User: Which surface of the molybdopterin synthase sulfur carrier subunit from Puniceicoccus does this antibody Fv cover?

Target: MNTVTILYFGLLKEEAGVTEETISTELTTVSALYHNRATEHEISFPENSLKFARNEVFCDQHERINHGDTVAFMPPMAGG

Starting binder: VH: QVQLQQSGPELEKPGASVKISCKASGYTFTDYDMNWVKQSHGKSLEWIGLIYLLYGMRSYNQKFRGKATLTVDKSSSTAYMDLLSLTSEDSAVYFCARGNDYDEPLDYWGSGTPVTVSS VL: DIELTQSPAIMSASPGEKVTMTCSASSSDIYIHWYQQKSGTSPKRWIYDTSNLFSGVPGRFSGSGSGNSYSLTISSVEAEDDATYYCQQSHDNILTFGSGTKVEIK

Computed backbone of the complex, before any changes:
């Protein structure tokens, strides 16, 4: 069981209705974490359109998550 | 008049660390990426990593993980690169270069910071 | 995990000659950027998204390519074109430079 902090950026923040949340989970990958939170918050963005980061470093969706990690979900395009 | 002003030449001994700065002016610092590029004498360019300032997220060339650490001071519009555990193979000119989102080119470059590691 | 191979590594040309250099990518569906670097100076932005010239780049320069093969052409070289040219691409926030093509104008 891991405690992870999740940050939502851009339009993801608007769809989720929160900027940050901390959860306890047995999920082990960024992809699994995203699908879980997308279901909970009814987020419309497909996984393959997003950028992810773990502890302030960009990662792919297969990155393993550990206790105390901060995971960020970022939208597909930065507005100009 | 975008400008990237880099810190001056460094001469170091093996095993030391060095911190190189890149002060940005002429644009909104937090709207862009900052990249670092190594050029050994007579050799090609090697990308070290970037920091995407809008979200504060970093990407590193695998070759430089554990060697380079990228940080910023937003209040002074300055990017930093720390090089750790220097060896003679770290002797090079190091450039900072501005990027404008994920797949955009590096559009403005600093003048470079020479680092010499005595052998 | 993209590799860029540039060729030739070095070429010589006389003023007025046409020069073409290549950049081969290990992966397709990628836009290539080009940079010019004169001896003792920083690289400069030159061509973006394969074929678009940055402002101030002379019209004698052109870029082309698709898939795994890209090129930079100078239709009629001038003395000021003496420089090294690097291709570059990015994927998933990882940037890769080619090895460079040095153009020497006699």
């Amino acid at each position: 069981m891991n405690t992870v902090t999740i940050l939502y950026f851009g339009l993801l923040k608007e769809e989720a209705g929160v900027t940050e949340e901390t959860i306890s989970t047995e999920l082990t990958t960024v992809s699994a974490l995203y699908h879980n939170r997308a279901t909970e918050h009814e987020i419309s963005f497909p996984e393959n359109s997003l950028k992810f980061a773990r502890n302030e470093v960009f990662c792919d969706q297969h990155e393993r998550i550990n206790h105390g990690d901060t995971v960020a979900f970022m939208p597909p395009m930065a507005g100009g | 008049q975008v400008q990237l002003q880099q810190s001056g030449p460094e001469l170091e001994k093996p095993g030391a660390s060095v911190k190189i700065s890149c002060k940005a002016s002429g644009y909104t610092f937090t709207d862009y990426d900052m990249n670092w590029v190594k050029q050994s004498h007579g050799k090609s360019l090697e990308w070290i990593g970037l920091i995407y300032l809008l979200y504060g997220m970093r990407s590193y060339n695998q070759k430089f993980r554990g060697k380079a650490t990228l940080t910023v001071d937003k209040s002074s519009s300055t990017a930093y690169m720390d090089l750790l555990s220097l060896t003679s193979e770290d002797s090079a000119v190091y450039f900072c270069a501005r990027g404008n989102d994920y797949d955009e080119p590096l559009d403005y470059w600093g003048s470079g910071t020479p680092v010499t590691v005595s052998s | 995990d993209i590799e860029l191979t540039q060729s030739p590594a070095i070429m010589s040309a006389s003023p007025g000659e046409k020069v073409t250099m290549t950049c081969s990518a290990s992966s397709s569906d990628i836009y290539i950027h080009w940079y010019q670097q004169k001896s003792g100076t920083s690289p400069k932005r030159w061509i973006y998204d394969t074929s678009n010239l940055f402002s101030g780049v002379p019209g004698r320069f052109s870029g082309s390519g698709s898939g795994n093969s890209y090129s930079l052409t100078i239709s009629s070289v001038e003395a000021e074109d003496d420089a090294t040219y690097y291709c570059q691409q990015s994927h998933d926030n990882i940037l890769t430079f080619g090895s460079g093509t040095k153009v020497e104008i006699k």

Reply: It covers a largely hydrophobic patch: target strand residues F9, A53 and M74 and loop residues V57, F58 and P75, flanked by charged K51 and E56. Binder residues are marked HC (heavy chain) or LC (light chain) and numbered sequentially along each chain. All structures and binding effects here are predictions, not experimental findings.

User: How does the first trial, HC Y55L in CDR-H2, alter recognition of the target?

Reply: Predicted recognition worsens. The tyrosine rests on target F9, M74 and P75; leucine keeps F9 and M74 but trades P75 for M77. A broad ring may cover this patch better.

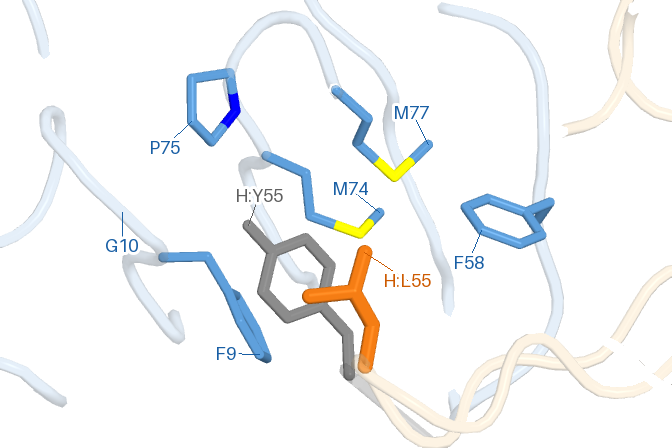
HC Y55L near target F9, M74, P75 and M77, with the old side chain gray, the new one orange and target residues blue. In every panel, a dashed line is a polar contact in that particular model; the text goes by what most predictions agree on, which may be fewer bonds.

User: Imagine the starting design with HC Y55Q and HC R58P. How does its affinity compare?

Reply: Predicted affinity is far lower, and no reliable pose emerges. HC R58 normally forms a salt bridge to target E56 and backbone hydrogen bonds to E56 and F58. Proline lacks both the charge and the backbone NH, while glutamine removes the aromatic ring, so either could be responsible.

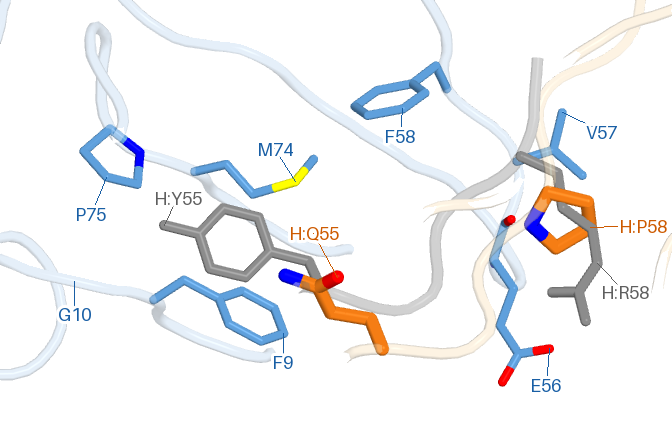
HC Y55Q and HC R58P laid onto the earlier pose, near target F9, E56, F58 and M74.

User: Is binding diminished with HC G56V?

Reply: No, predicted binding is enhanced, and this becomes the current lead. Both residues only graze target E56, so contacts do not explain the gain. Valine may restrict the flexibility of CDR-H2.

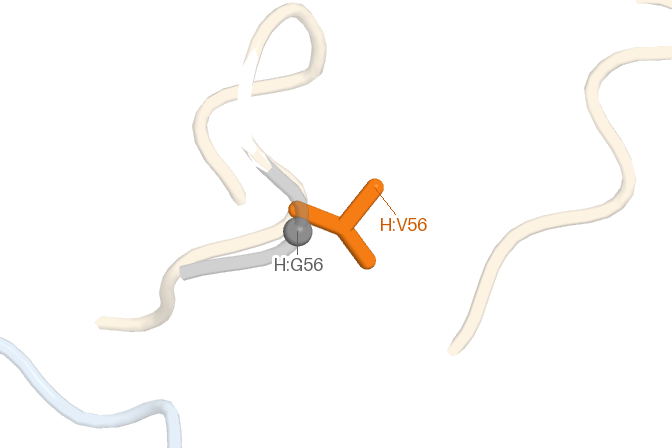
HC G56V, with no target residue close enough to draw.

User: Does binding rise after LC N93D in CDR-L3?

Reply: No, predicted binding stays about flat, so the current lead stands. Asparagine brushes target F58, whereas aspartate forms a salt bridge with K51. The cost of shedding water may offset that attraction.

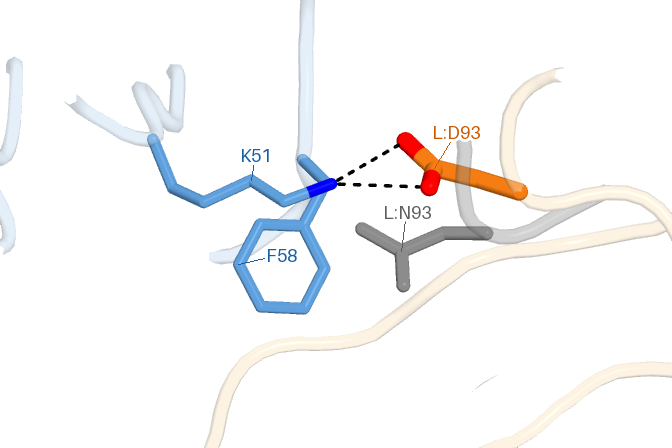
LC N93D beside target K51 and F58.

User: What do HC Y52E and LC N93R together do to recognition?

Reply: It improves in the prediction, and both enter the current lead. HC 52 keeps its contact with target F58 but loses M77. The LC arginine lies against F58, despite sitting near the like-charged K51. Its long side chain may suit the aromatic ring, but neither replacement can be credited alone.

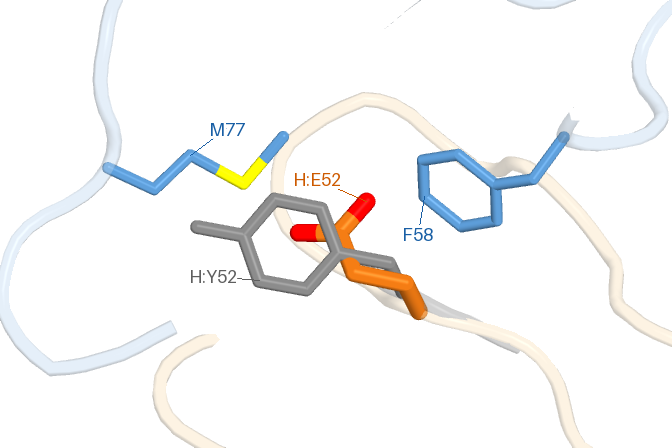
HC Y52E beside target F58 and M77.

User: Suppose the current lead gets HC Y55W and HC V56A. Where does affinity stand?

Reply: It is predicted to be far lower. Tryptophan touches target F9, M74 and M77, as tyrosine does in the current lead, and alanine still skims E56. HC R58 even gains a hydrogen bond to the E56 backbone. The contacts leave the drop unexplained; the bulkier ring or the loss of valine may matter.

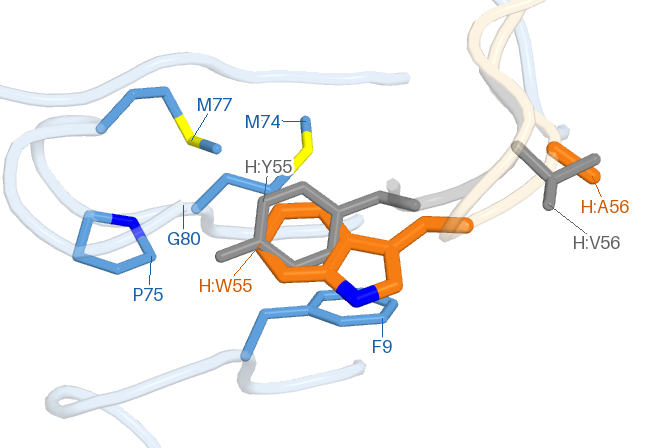
HC Y55W and HC V56A near target F9, M74 and M77.

User: Do HC M57L and HC Y102P diminish binding?

Reply: Yes, modelled binding is diminished. Methionine nestles among target F9, A53, E56, F58 and M74, and the shorter leucine misses F9. In CDR-H3, proline gives up the tyrosine's contact with target G80. Either loss could contribute.

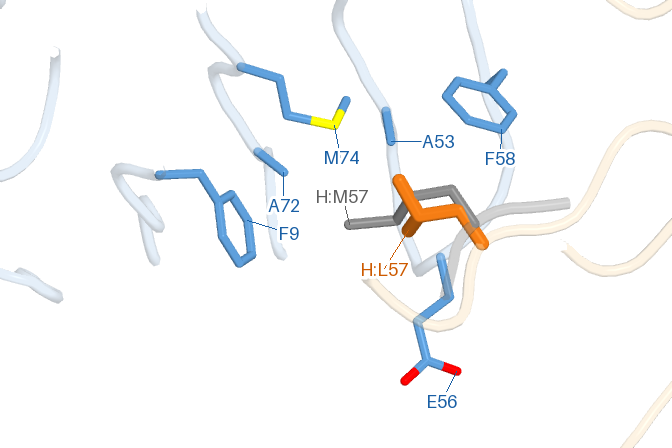
HC M57L among target F9, A53, E56, F58 and M74.

User: Does binding rise with HC R58N?

Reply: No, predicted binding falls sharply, leaving no dependable pose. Asparagine is short and neutral, so it cannot reproduce the salt bridge to target E56. This lone replacement suggests that the arginine side chain helps anchor the loop.

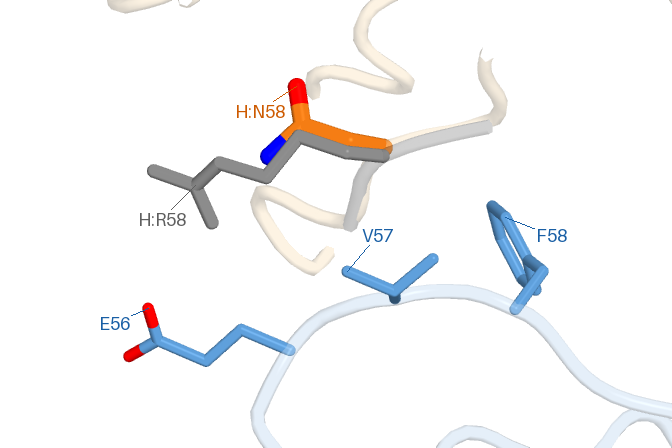
HC R58N near target E56, V57 and F58.

User: How does recognition change with HC R58Y and HC D101L?

Reply: It is predicted to worsen greatly. Tyrosine preserves the backbone hydrogen bonds and still leans on target E56, but the salt bridge disappears. Leucine reaches target M77, where aspartate has no stable contact. That added packing apparently cannot compensate.

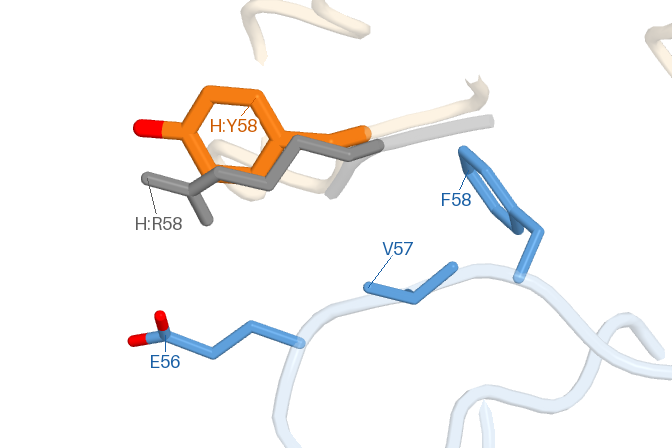
HC R58Y beside target E56, V57 and F58.

User: Picture a version with HC Y55V and HC D101I. How does its affinity compare?

Reply: Expected affinity is lower than the current lead's. Valine retains target F9 and M74 but loses M77, which the new isoleucine and HC L54 now touch. This fits a preference for tyrosine at HC 55, though the paired replacement leaves doubt.

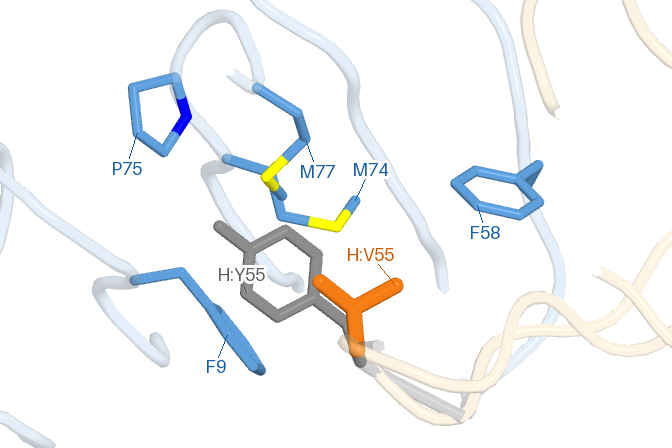
HC Y55V near target F9, M74 and M77.

User: Is binding reduced by HC M57V with LC R93P?

Reply: Yes, the prediction is weaker binding. Valine picks up target V57 but, like leucine, misses F9. Proline stays against target F58 and removes the positive charge near K51. The recurring loss of F9 suggests methionine's reach matters, although proline may also contribute.

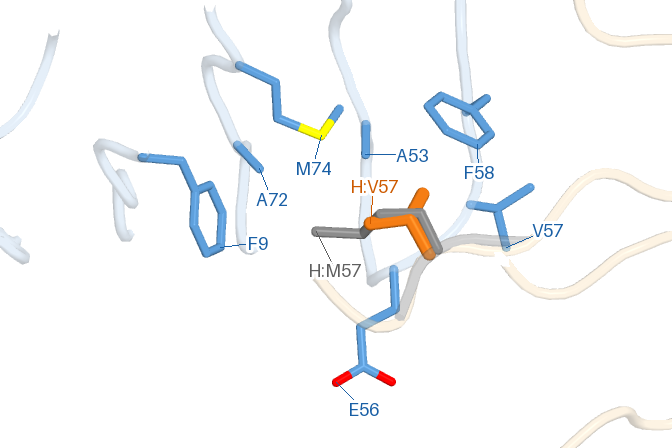
HC M57V among target F9, A53, V57, F58 and M74.

User: Does binding go up with HC R58Y and HC Y102E?

Reply: No, computed binding falls. HC 58 again keeps its backbone bonds without the salt bridge to target E56. The glutamate loses target G80, and framework residue HC Y60 loses target V57. The missing arginine is the likeliest cause, given the earlier trials.

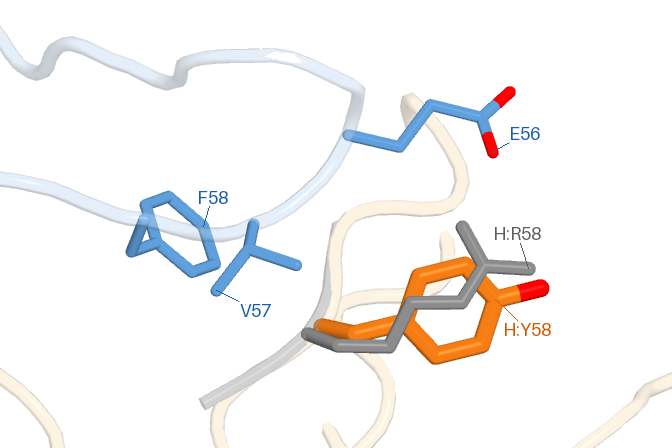
HC R58Y near target E56, V57 and F58.

User: How do HC Y102W and LC R93N affect recognition?

Reply: Predicted recognition is essentially unchanged, and neither is kept. HC 102 leaves target G80, LC 93 leaves F58, and both new residues just brush K51. These positions may be tolerant, or the effects may cancel.

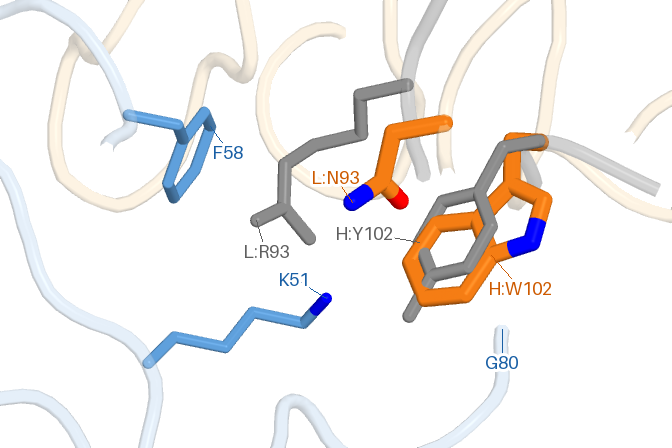
HC Y102W and LC R93N near target K51, F58 and G80.

User: If only HC D33N in CDR-H1 differs, how does affinity compare?

Reply: Predicted affinity is comparable, and the current lead stays. Neither residue makes a lasting target contact, so this charge seems to matter little.

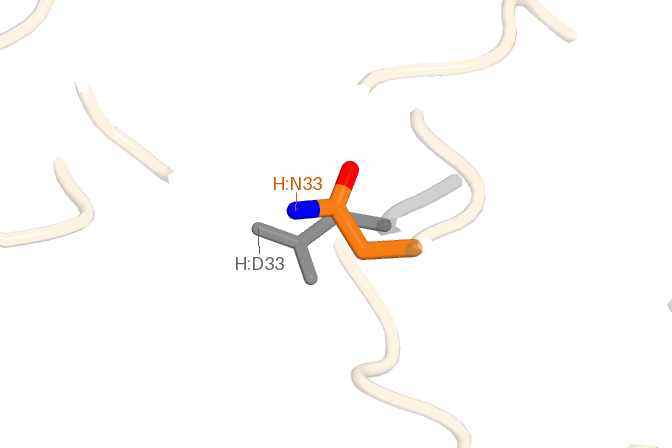
HC D33N, with no target residue near enough to show.

User: Is binding diminished by HC Y102E with LC Y31S?

Reply: No, it is predicted to be enhanced, and both join the current lead. Glutamate exchanges the contact with target G80 for a glancing one with K51, while LC 31, in CDR-L1, has no steady contact before or after. A negative charge near the lysine may help, but the contacts do not settle which replacement matters.

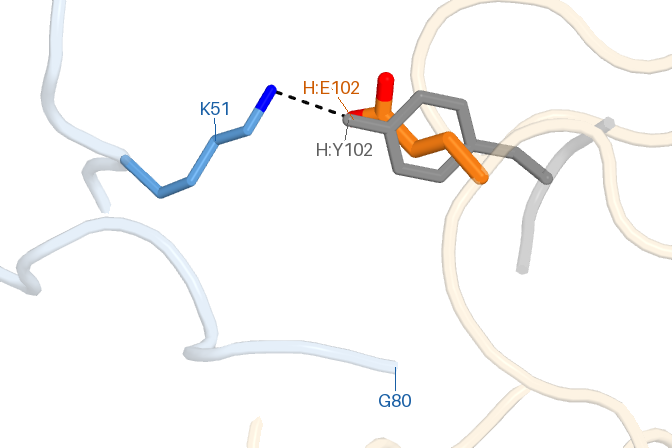
HC Y102E near target K51 and G80.

User: Does binding rise after HC R58K and LC R93N?

Reply: No, predicted binding falls steeply. Lysine keeps the backbone bonds and the salt bridge to target E56, and asparagine still meets F58, so the contacts offer no explanation. LC R93N appears earlier in a roughly neutral pair, which casts suspicion on lysine. Arginine's flat guanidinium group may provide a geometry that charge alone cannot.

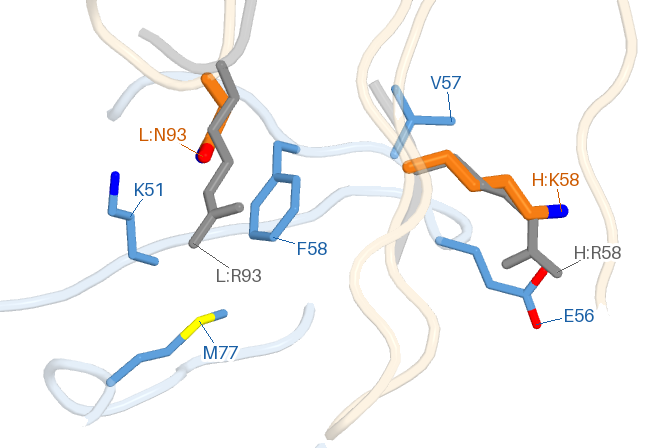
HC R58K and LC R93N near target K51, E56 and F58.

User: Which design is best overall?

Reply: The one carrying HC Y52E, HC G56V, HC Y102E, LC Y31S and LC N93R. It is predicted to bind far better than the start, with a confidently modelled interface.

Final binder: VH: QVQLQQSGPELEKPGASVKISCKASGYTFTDYDMNWVKQSHGKSLEWIGLIELLYVMRSYNQKFRGKATLTVDKSSSTAYMDLLSLTSEDSAVYFCARGNDEDEPLDYWGSGTPVTVSS VL: DIELTQSPAIMSASPGEKVTMTCSASSSDISIHWYQQKSGTSPKRWIYDTSNLFSGVPGRFSGSGSGNSYSLTISSVEAEDDATYYCQQSHDRILTFGSGTKVEIK

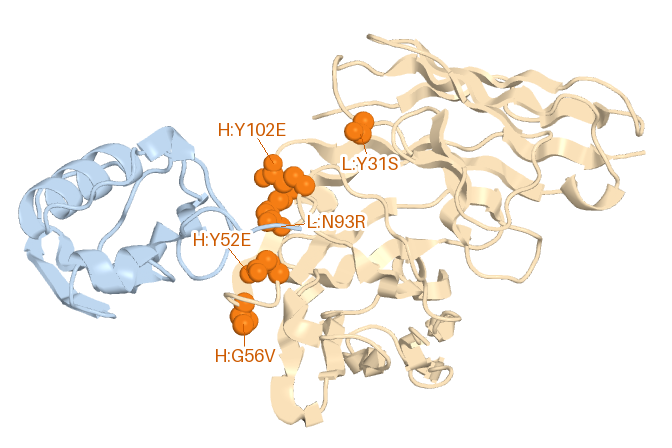
The whole final complex, with the target pale blue, the binder pale orange and side chains that differ from the start as orange spheres.

User: What does this target want from a binder?

Reply: The predictions favor an interface carried by CDR-H2. They prefer tyrosine at HC 55 over target F9, M74 and M77, and a long, flexible methionine at HC 57 that reaches F9. At HC 58 they favor arginine, pairing with target E56 while its backbone bonds to E56 and F58. Around this core, HC L54 meets target M77, HC Y60 meets V57, and HC E52 and LC R93 meet F58.

They also favor valine over glycine at HC 56. The other retained replacements are supported only as pairs: HC E52 with LC R93, and HC E102 with LC S31. The predictions argue against replacing HC R58, even with lysine, shortening HC M57, or resizing HC Y55, though much of that evidence comes from paired replacements. An extra salt bridge to target K51 or more packing on M77 is not by itself enough to expect a gain.